Researcher: A phenylalanine on one of the target's strands, with methionines and isoleucines nearby, marks the site on membrane protein EE50 from an unclassified Proboscivirus. Our sequence may cover just one domain, and the binder is a 67-residue minibinder.

Target: MKLTHHTGNLKIFIYCCVFFIYIALNQQKGVMSIQTITRTNIRNESVSLGGNITFGVNASNYQMVAWMHNSSQIIVHWDGGKHRVTRPNVKSETPTHITILNAGFNDSGLYTLIVFTNLSSTKYFFLNVNGTDGI

Starting binder: MEIYSLEIDEDDKKKKEKIEVTIPSKGRSAYFKIKGFIIFAFKNKKKYQFAVVKGDRSYPVKPKKLN

This is the structural model for those sequences.
Amino acid sequence: MKLTHHTGNLKIFIYCCVFFIYIALNQQKGVMSIQTITRTNIRNESVSLGGNITFGVNASNYQMVAWMHNSSQIIVHWDGGKHRVTRPNVKSETPTHITILNAGFNDSGLYTLIVFTNLSSTKYFFLNVNGTDGI
Amino acid sequence: MEIYSLEIDEDDKKKKEKIEVTIPSKGRSAYFKIKGFIIFAFKNKKKYQFAVVKGDRSYPVKPKKLN
């Protein structure tokens, strides 16, 4: 057994131990995903079939905004001049918000918001359209 | 026309990708779909900033202007 005596700043030693334990715990969970470090924060949204829903963020001083659906289709784009919306049932009166009108099941899925200020910021929303497609 | 080499750090897969993009001269923004990434470029004060997305994750990117 080897004892290392570090007389001095106990605060620094405690921070180092806590940080090391945190890293070790996250390494042990590497197979299960390191959720406290790499987890994407996704806001869950829900709307009834045929309903309307608006979601987004409160942000200021943005210079470019884009919305994607299912990480493939850009449905809203604003760059300080042009504001383009490419879906008939989508409105975006404020670039940082998106409104889905008369929601169908094909409106379900992941929505990604990219906001450029001095830095880029990405937010994720998962929309669940609830209902039956029968009567 | 500006050409950038983008080093994308897929830190969840412990790998790095290099992707070259050519940004048209017109407009302030562009986007690219390359190797499963969607890459946004926005010109702010004569410099391009980048955002890189794949699936439900965004990734750090280090751009290097080539021209």

How should I read the outcomes?

Modeller: Every structure and binding outcome here is computed from a model of the interface, and none is measured. Each mutant is made from the best design so far, called the reference, and compared with it. Edits always name binder residues. At the start, binder strands lie against the target's F116, M64, M68, I74 and I114, with hydrogen bonds around that nonpolar patch.

Researcher: Binder A51, on a strand, rests against target F116. What does A51I do?

Modeller: It is predicted to bind worse, so A51 stays. The model cannot place the mutant with confidence, leaving no new contacts to read. Perhaps a branched side chain needs more room than the space beside F116 allows.

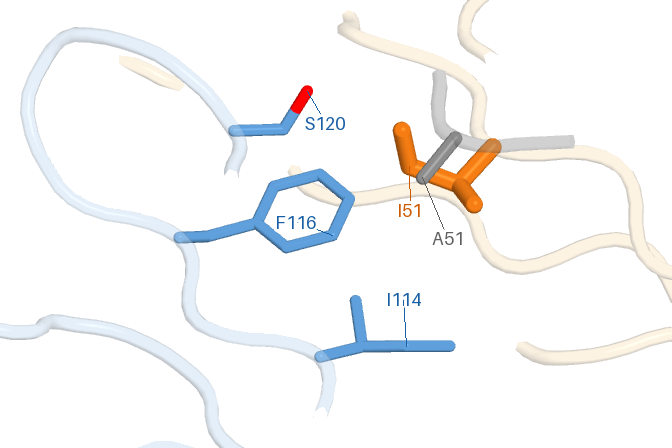
A51I near target I114, F116 and S120, with the old side chain gray, the new one orange and target residues blue. Only one of the repeated predictions is pictured each time, with dashes for its possible hydrogen bonds; the description keeps to bonds found in a majority of the models.

Researcher: Along the same strand, V53 touches target M68. How about V53A?

Modeller: That underperforms in silico, again without a reliable pose. Alanine lacks valine's two methyl branches, so it probably loses nonpolar contact with the methionine. We keep V53.

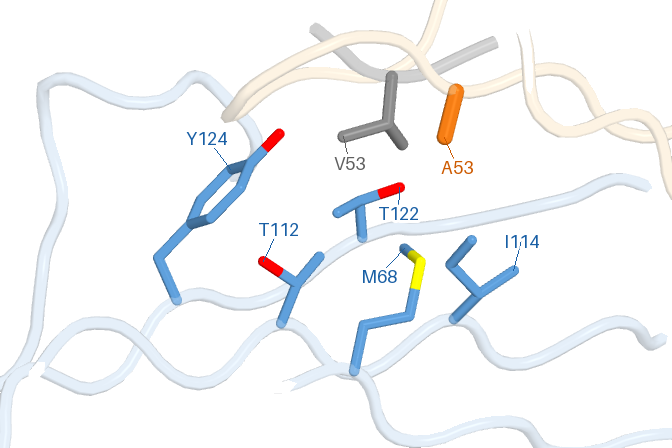
V53A with target M68, T112, I114, T122 and Y124.

Researcher: F40, on the neighbouring strand, lies against target M64, A66, M68, I74, I114 and F116. What happens with F40E?

Modeller: The mutant comes out far behind in the prediction and is dropped. Its placement is uncertain, but the starting pose suggests a reason: a carboxylate among those nonpolar side chains would give up water with no positive partner to compensate.

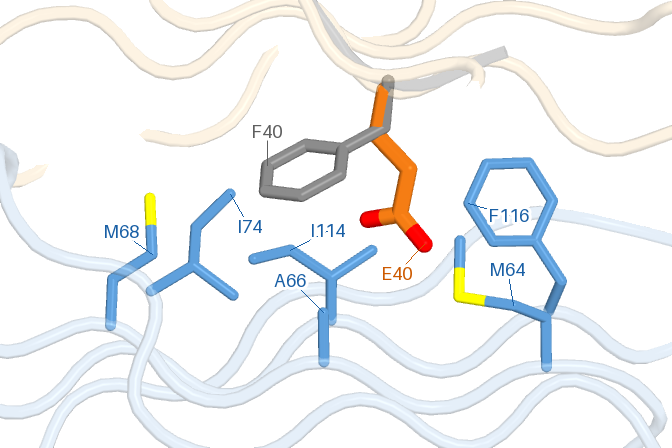
F40E laid onto the earlier design's pose, among target M64, A66, M68, I74, I114 and F116.

Researcher: And F40V, replacing that same ring in the nonpolar patch?

Modeller: It is predicted to bind better and becomes the reference. V40 touches only the target's M64, I114 and F116, while binder A51 now reaches target I114. I infer that this position needs to be nonpolar, but that the ring is bulkier than ideal and valine lets the surfaces settle together.

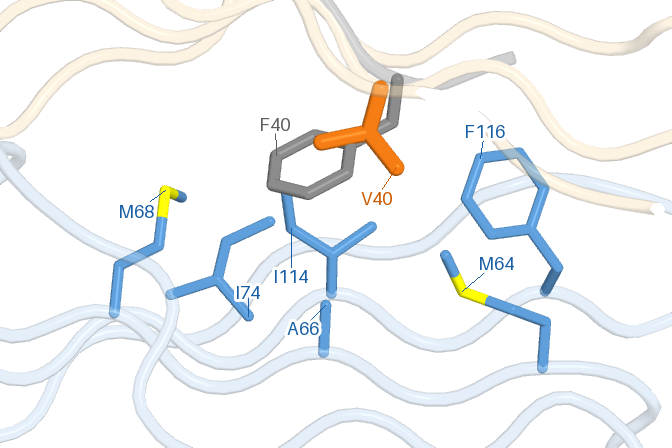
F40V with target M64, A66, M68, I74, I114 and F116.

Researcher: Next is K33E+Q49R. K33 now only grazes target S72, while Q49 lies against target F116 and hydrogen-bonds to the backbone of N118.

Modeller: Together they are predicted to diminish binding, so neither is kept. E33 has no lasting target contact, and R49 stays against F116 but lacks the N118 bond. Binder V53 does gain contact with target I114. The missing bond may matter, though the paired edits prevent assigning blame.

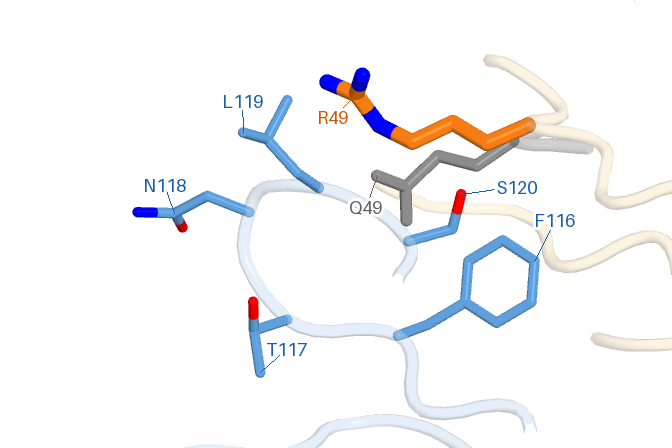
Q49R beside target F116, T117, N118, L119 and S120.

Researcher: Y31 sits on a strand against target I74. What does removing its hydroxyl with Y31F do?

Modeller: This mutant outperforms in silico and is the new reference. F31 touches the target's M64 and H77 as well as I74. Without a hydroxyl to keep hydrated, the ring can plausibly nestle further into the patch. The gain comes even though binder I38 loses touch with target S71 and S72, and binder V40 with target M64.

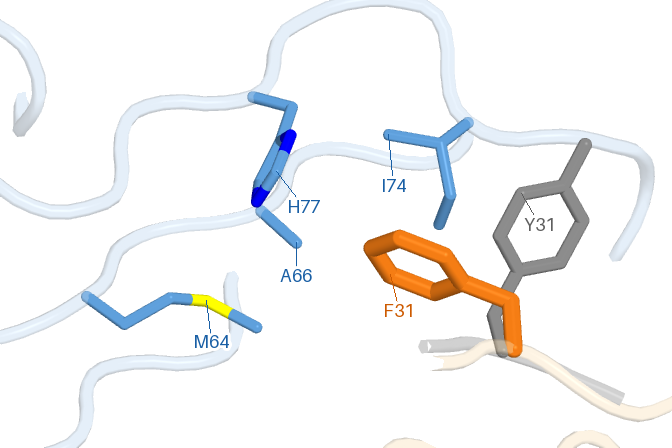
Y31F with target M64, A66, I74 and H77.

Researcher: Now F42K+K45G. F42 is a strand residue against target Q63, M64 and F116, and K45 is in a loop with no steady contact.

Modeller: By the model, that pair is far less likely to bind, and the reference stands. K42 reaches the same target residues, but the pose moves. Binder S29 loses its hydrogen bond to target H77, binder F31 leaves M64, and binder A51 trades F116 for I114. Lysine may be a poor substitute for a ring here, although glycine could also loosen the loop.

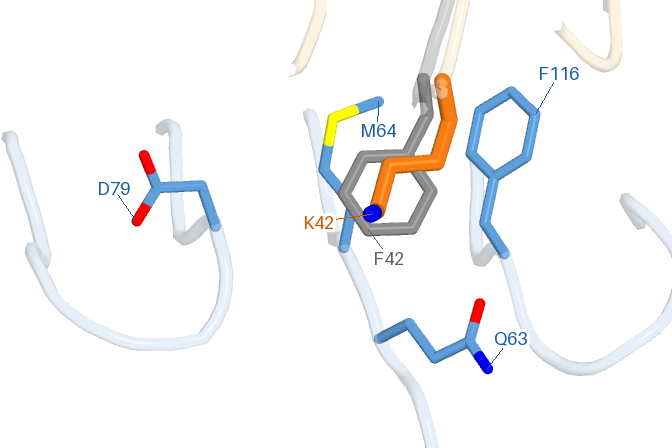
F42K with target Q63, M64, D79 and F116.

Researcher: What about F42N+Q49L? Both old residues touch target F116, with F42 also on Q63 and M64 and Q49 bonded to the N118 backbone.

Modeller: It is predicted to bind much worse and is set aside, with no trustworthy pose. Asparagine offers little nonpolar surface, and leucine's side chain cannot hydrogen-bond. Either change could be responsible, or both.

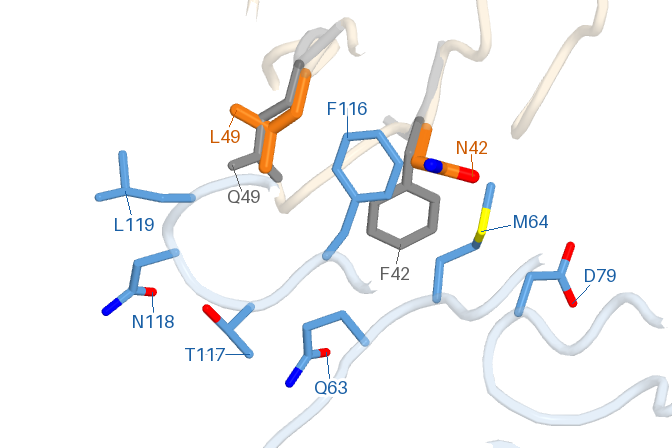
F42N+Q49L laid onto the earlier design's pose, near target Q63, M64, F116 and N118.

Researcher: Then take F42S alone, changing the ring that meets target Q63, M64 and F116.

Modeller: It comes out behind in the prediction, so F42 stays. S42 still touches M64 and F116 but not Q63, which binder N44 and Q49 now contact instead. This edit isolates the position and suggests that a large nonpolar face over M64 and F116 is useful, consistent with the lysine and asparagine mutants.

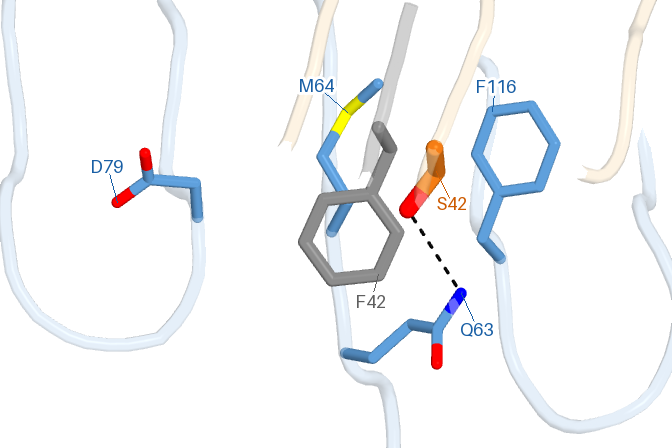
F42S with target Q63, M64, D79 and F116.

Researcher: S29, on the same strand as F31, hydrogen-bonds to target H77. How does S29K fare?

Modeller: The model makes it less likely to bind, and it is not kept. K29 lies along the target's M64 and H77 and forms a salt bridge with D79, but the H77 hydrogen bond is gone, and binder S58 leaves target T122. Other nonpolar contacts appear too, yet the additions apparently do not make up for the small, well-placed hydroxyl.

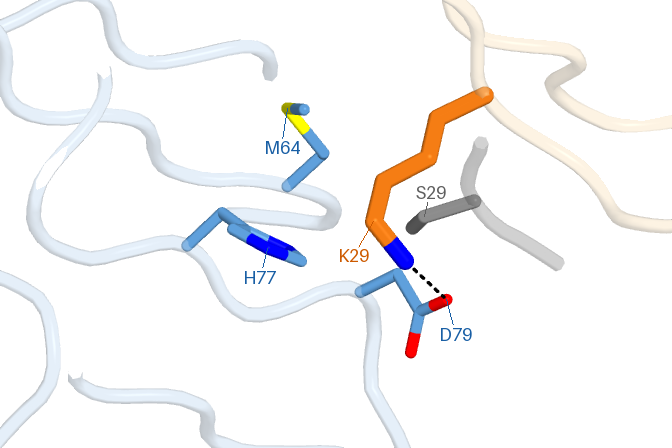
S29K with target M64, H77 and D79.

Researcher: F31 touches target M64, I74 and H77. What comes of F31M?

Modeller: Predicted binding is greatly diminished, so the phenylalanine remains. Of those partners, M31 retains only I74, although binder I38 picks up target S71 and binder A51 picks up I114. Methionine is nonpolar too, so the likely loss is the ring's broad, rigid shape.

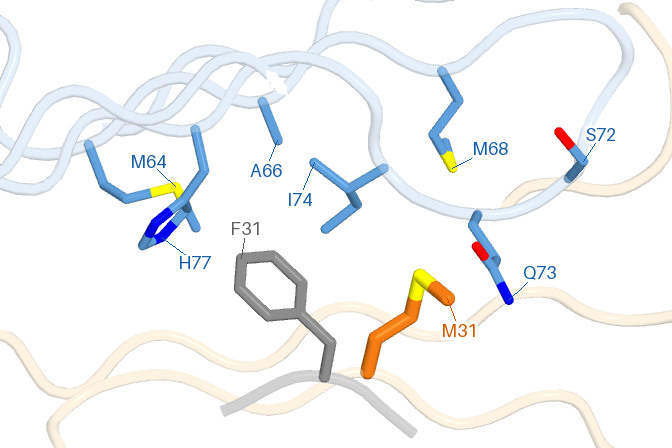
F31M with nearby target residues including M64, A66, I74 and H77.

Researcher: Consider Q49F+D56Q. Q49 has its contact with target F116 and its N118 bond, and D56, in a loop, currently touches target I42 and L110.

Modeller: The pair underperforms in silico and goes no further. F49 touches F116 without the hydrogen bond, and Q56 keeps only L110. Binder R57 gains target T38, but binder F31 loses M64 and binder V40 loses F116. The central packing may be disturbed, though I cannot say by which edit.

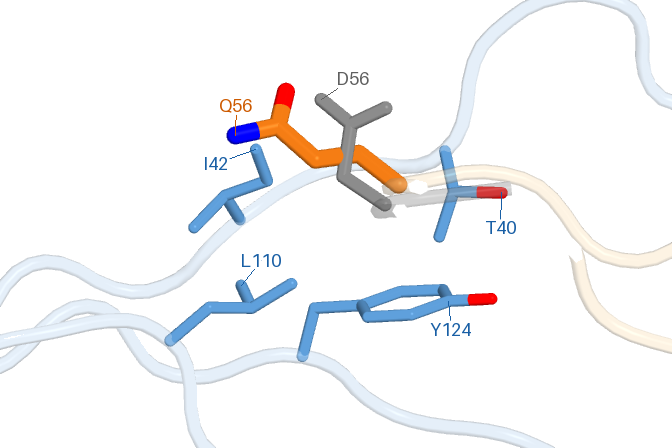
D56Q with target T40, I42, L110 and Y124.

Researcher: Back at the ring against target M64, I74 and H77, what does F31Q give?

Modeller: A mutant predicted to bind far worse, leaving the reference unchanged. Q31 holds on to I74 alone, the binder shifts, and its D56 loses target L110. Alongside methionine and tyrosine, this suggests the spot favors a flat ring with no polar tip.

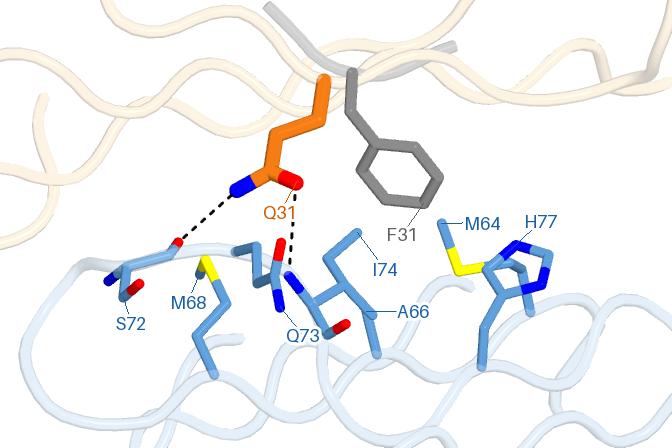
F31Q with nearby target residues including M64, A66, I74 and H77.

Researcher: And S29L, in place of the serine bonded to target H77?

Modeller: It falls far behind in the prediction, so S29 is retained. L29 touches the target's M64 and H77 without hydrogen-bonding, and binder F31 loses M64. As with lysine, a larger residue forfeits the serine's bond, and leucine may also crowd the neighbouring ring.

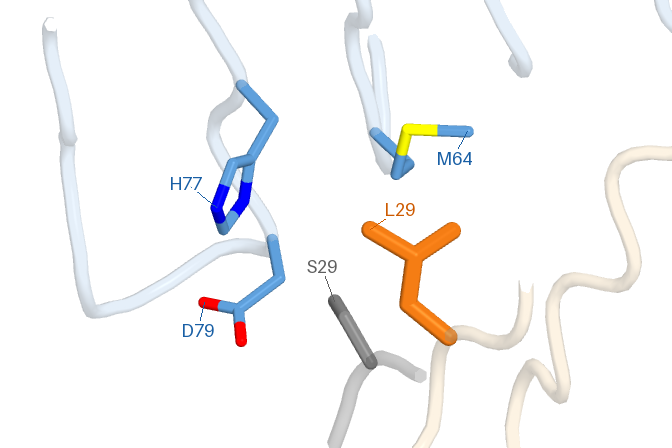
S29L with target M64, H77 and D79.

Researcher: Next, I38W+S58T, both on strands. I38 touches target M68, while S58 touches target T122 and makes a backbone hydrogen bond to Y124.

Modeller: These edits are predicted to boost binding, and both enter the reference. W38 spans the target's M68, S71 and I74 and hydrogen-bonds to the S71 backbone. T58 keeps the serine's contacts and adds another hydrogen bond to Y124. Tryptophan offers a wide face with a donor, and threonine suits strands, so either could help; neither is tested alone.

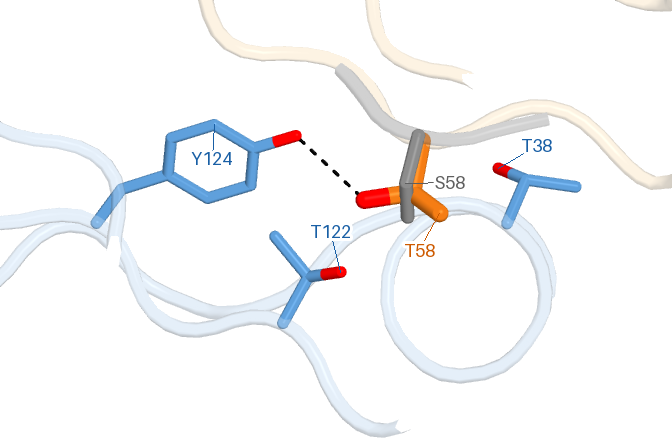
S58T with target T38, T122 and Y124.

Researcher: What about G27E+N44Q? G27 is in a loop with no persistent contact, and N44, on a strand, hydrogen-bonds to the backbone of target T117.

Modeller: The prediction is essentially level, so the reference stays. E27 finds no steady partner. Q44 keeps the T117 bond and adds one to target Q63, and binder G55 gains a backbone bond to target S71, while binder F31 loses M64. These changes may offset one another, but the contacts do not settle that.

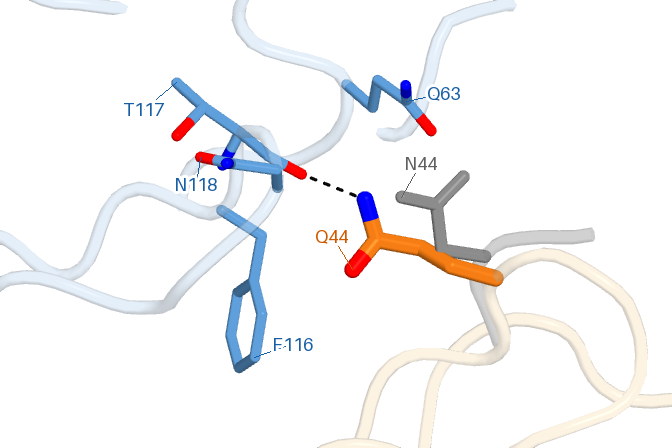
N44Q with target Q63, F116, T117 and N118.

Researcher: Which design is best overall?

Modeller: The one carrying Y31F+I38W+F40V+S58T. It is predicted to bind far better than the start, and the model is confident about its interface.

Final binder: MEIYSLEIDEDDKKKKEKIEVTIPSKGRSAFFKIKGFWIVAFKNKKKYQFAVVKGDRTYPVKPKKLN

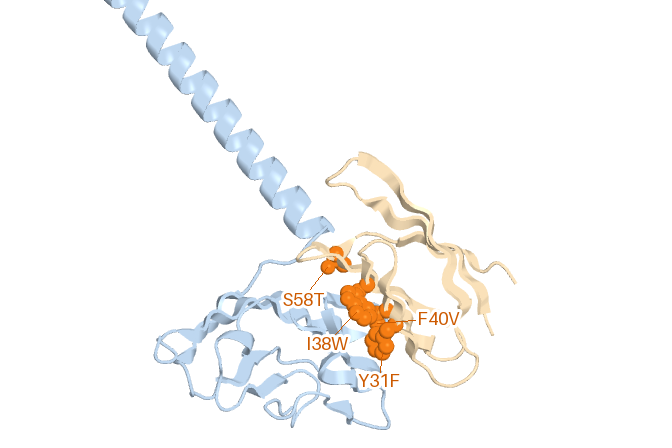
The whole final complex, with the target pale blue, the binder pale orange and side chains that differ from the start as orange spheres.

Researcher: So what does this target want from a binder?

Modeller: The predictions favor a nonpolar centre with carefully matched sizes. Rings suit binder position 31, against target M64, A66, I74 and H77, and position 42, against Q63, M64 and F116. Compact side chains suit the rest: binder V40 on I114 and F116, A51 on F116, and V53 on M68.

Around that centre, they favor keeping binder S29 bonded to target H77 and the backbone pairing of binder 57 and 58 with target Y124. W38 and T58 are supported as a pair. Q49 and its bond to target N118 seem worth keeping, though it only changes alongside other edits.

They argue against a negative charge at binder position 40, flexible or polar replacements for the rings at 31 and 42, more bulk at 29 or 51, and trimming 53. Extra contacts, even a salt bridge, do not by themselves make a better predicted binder.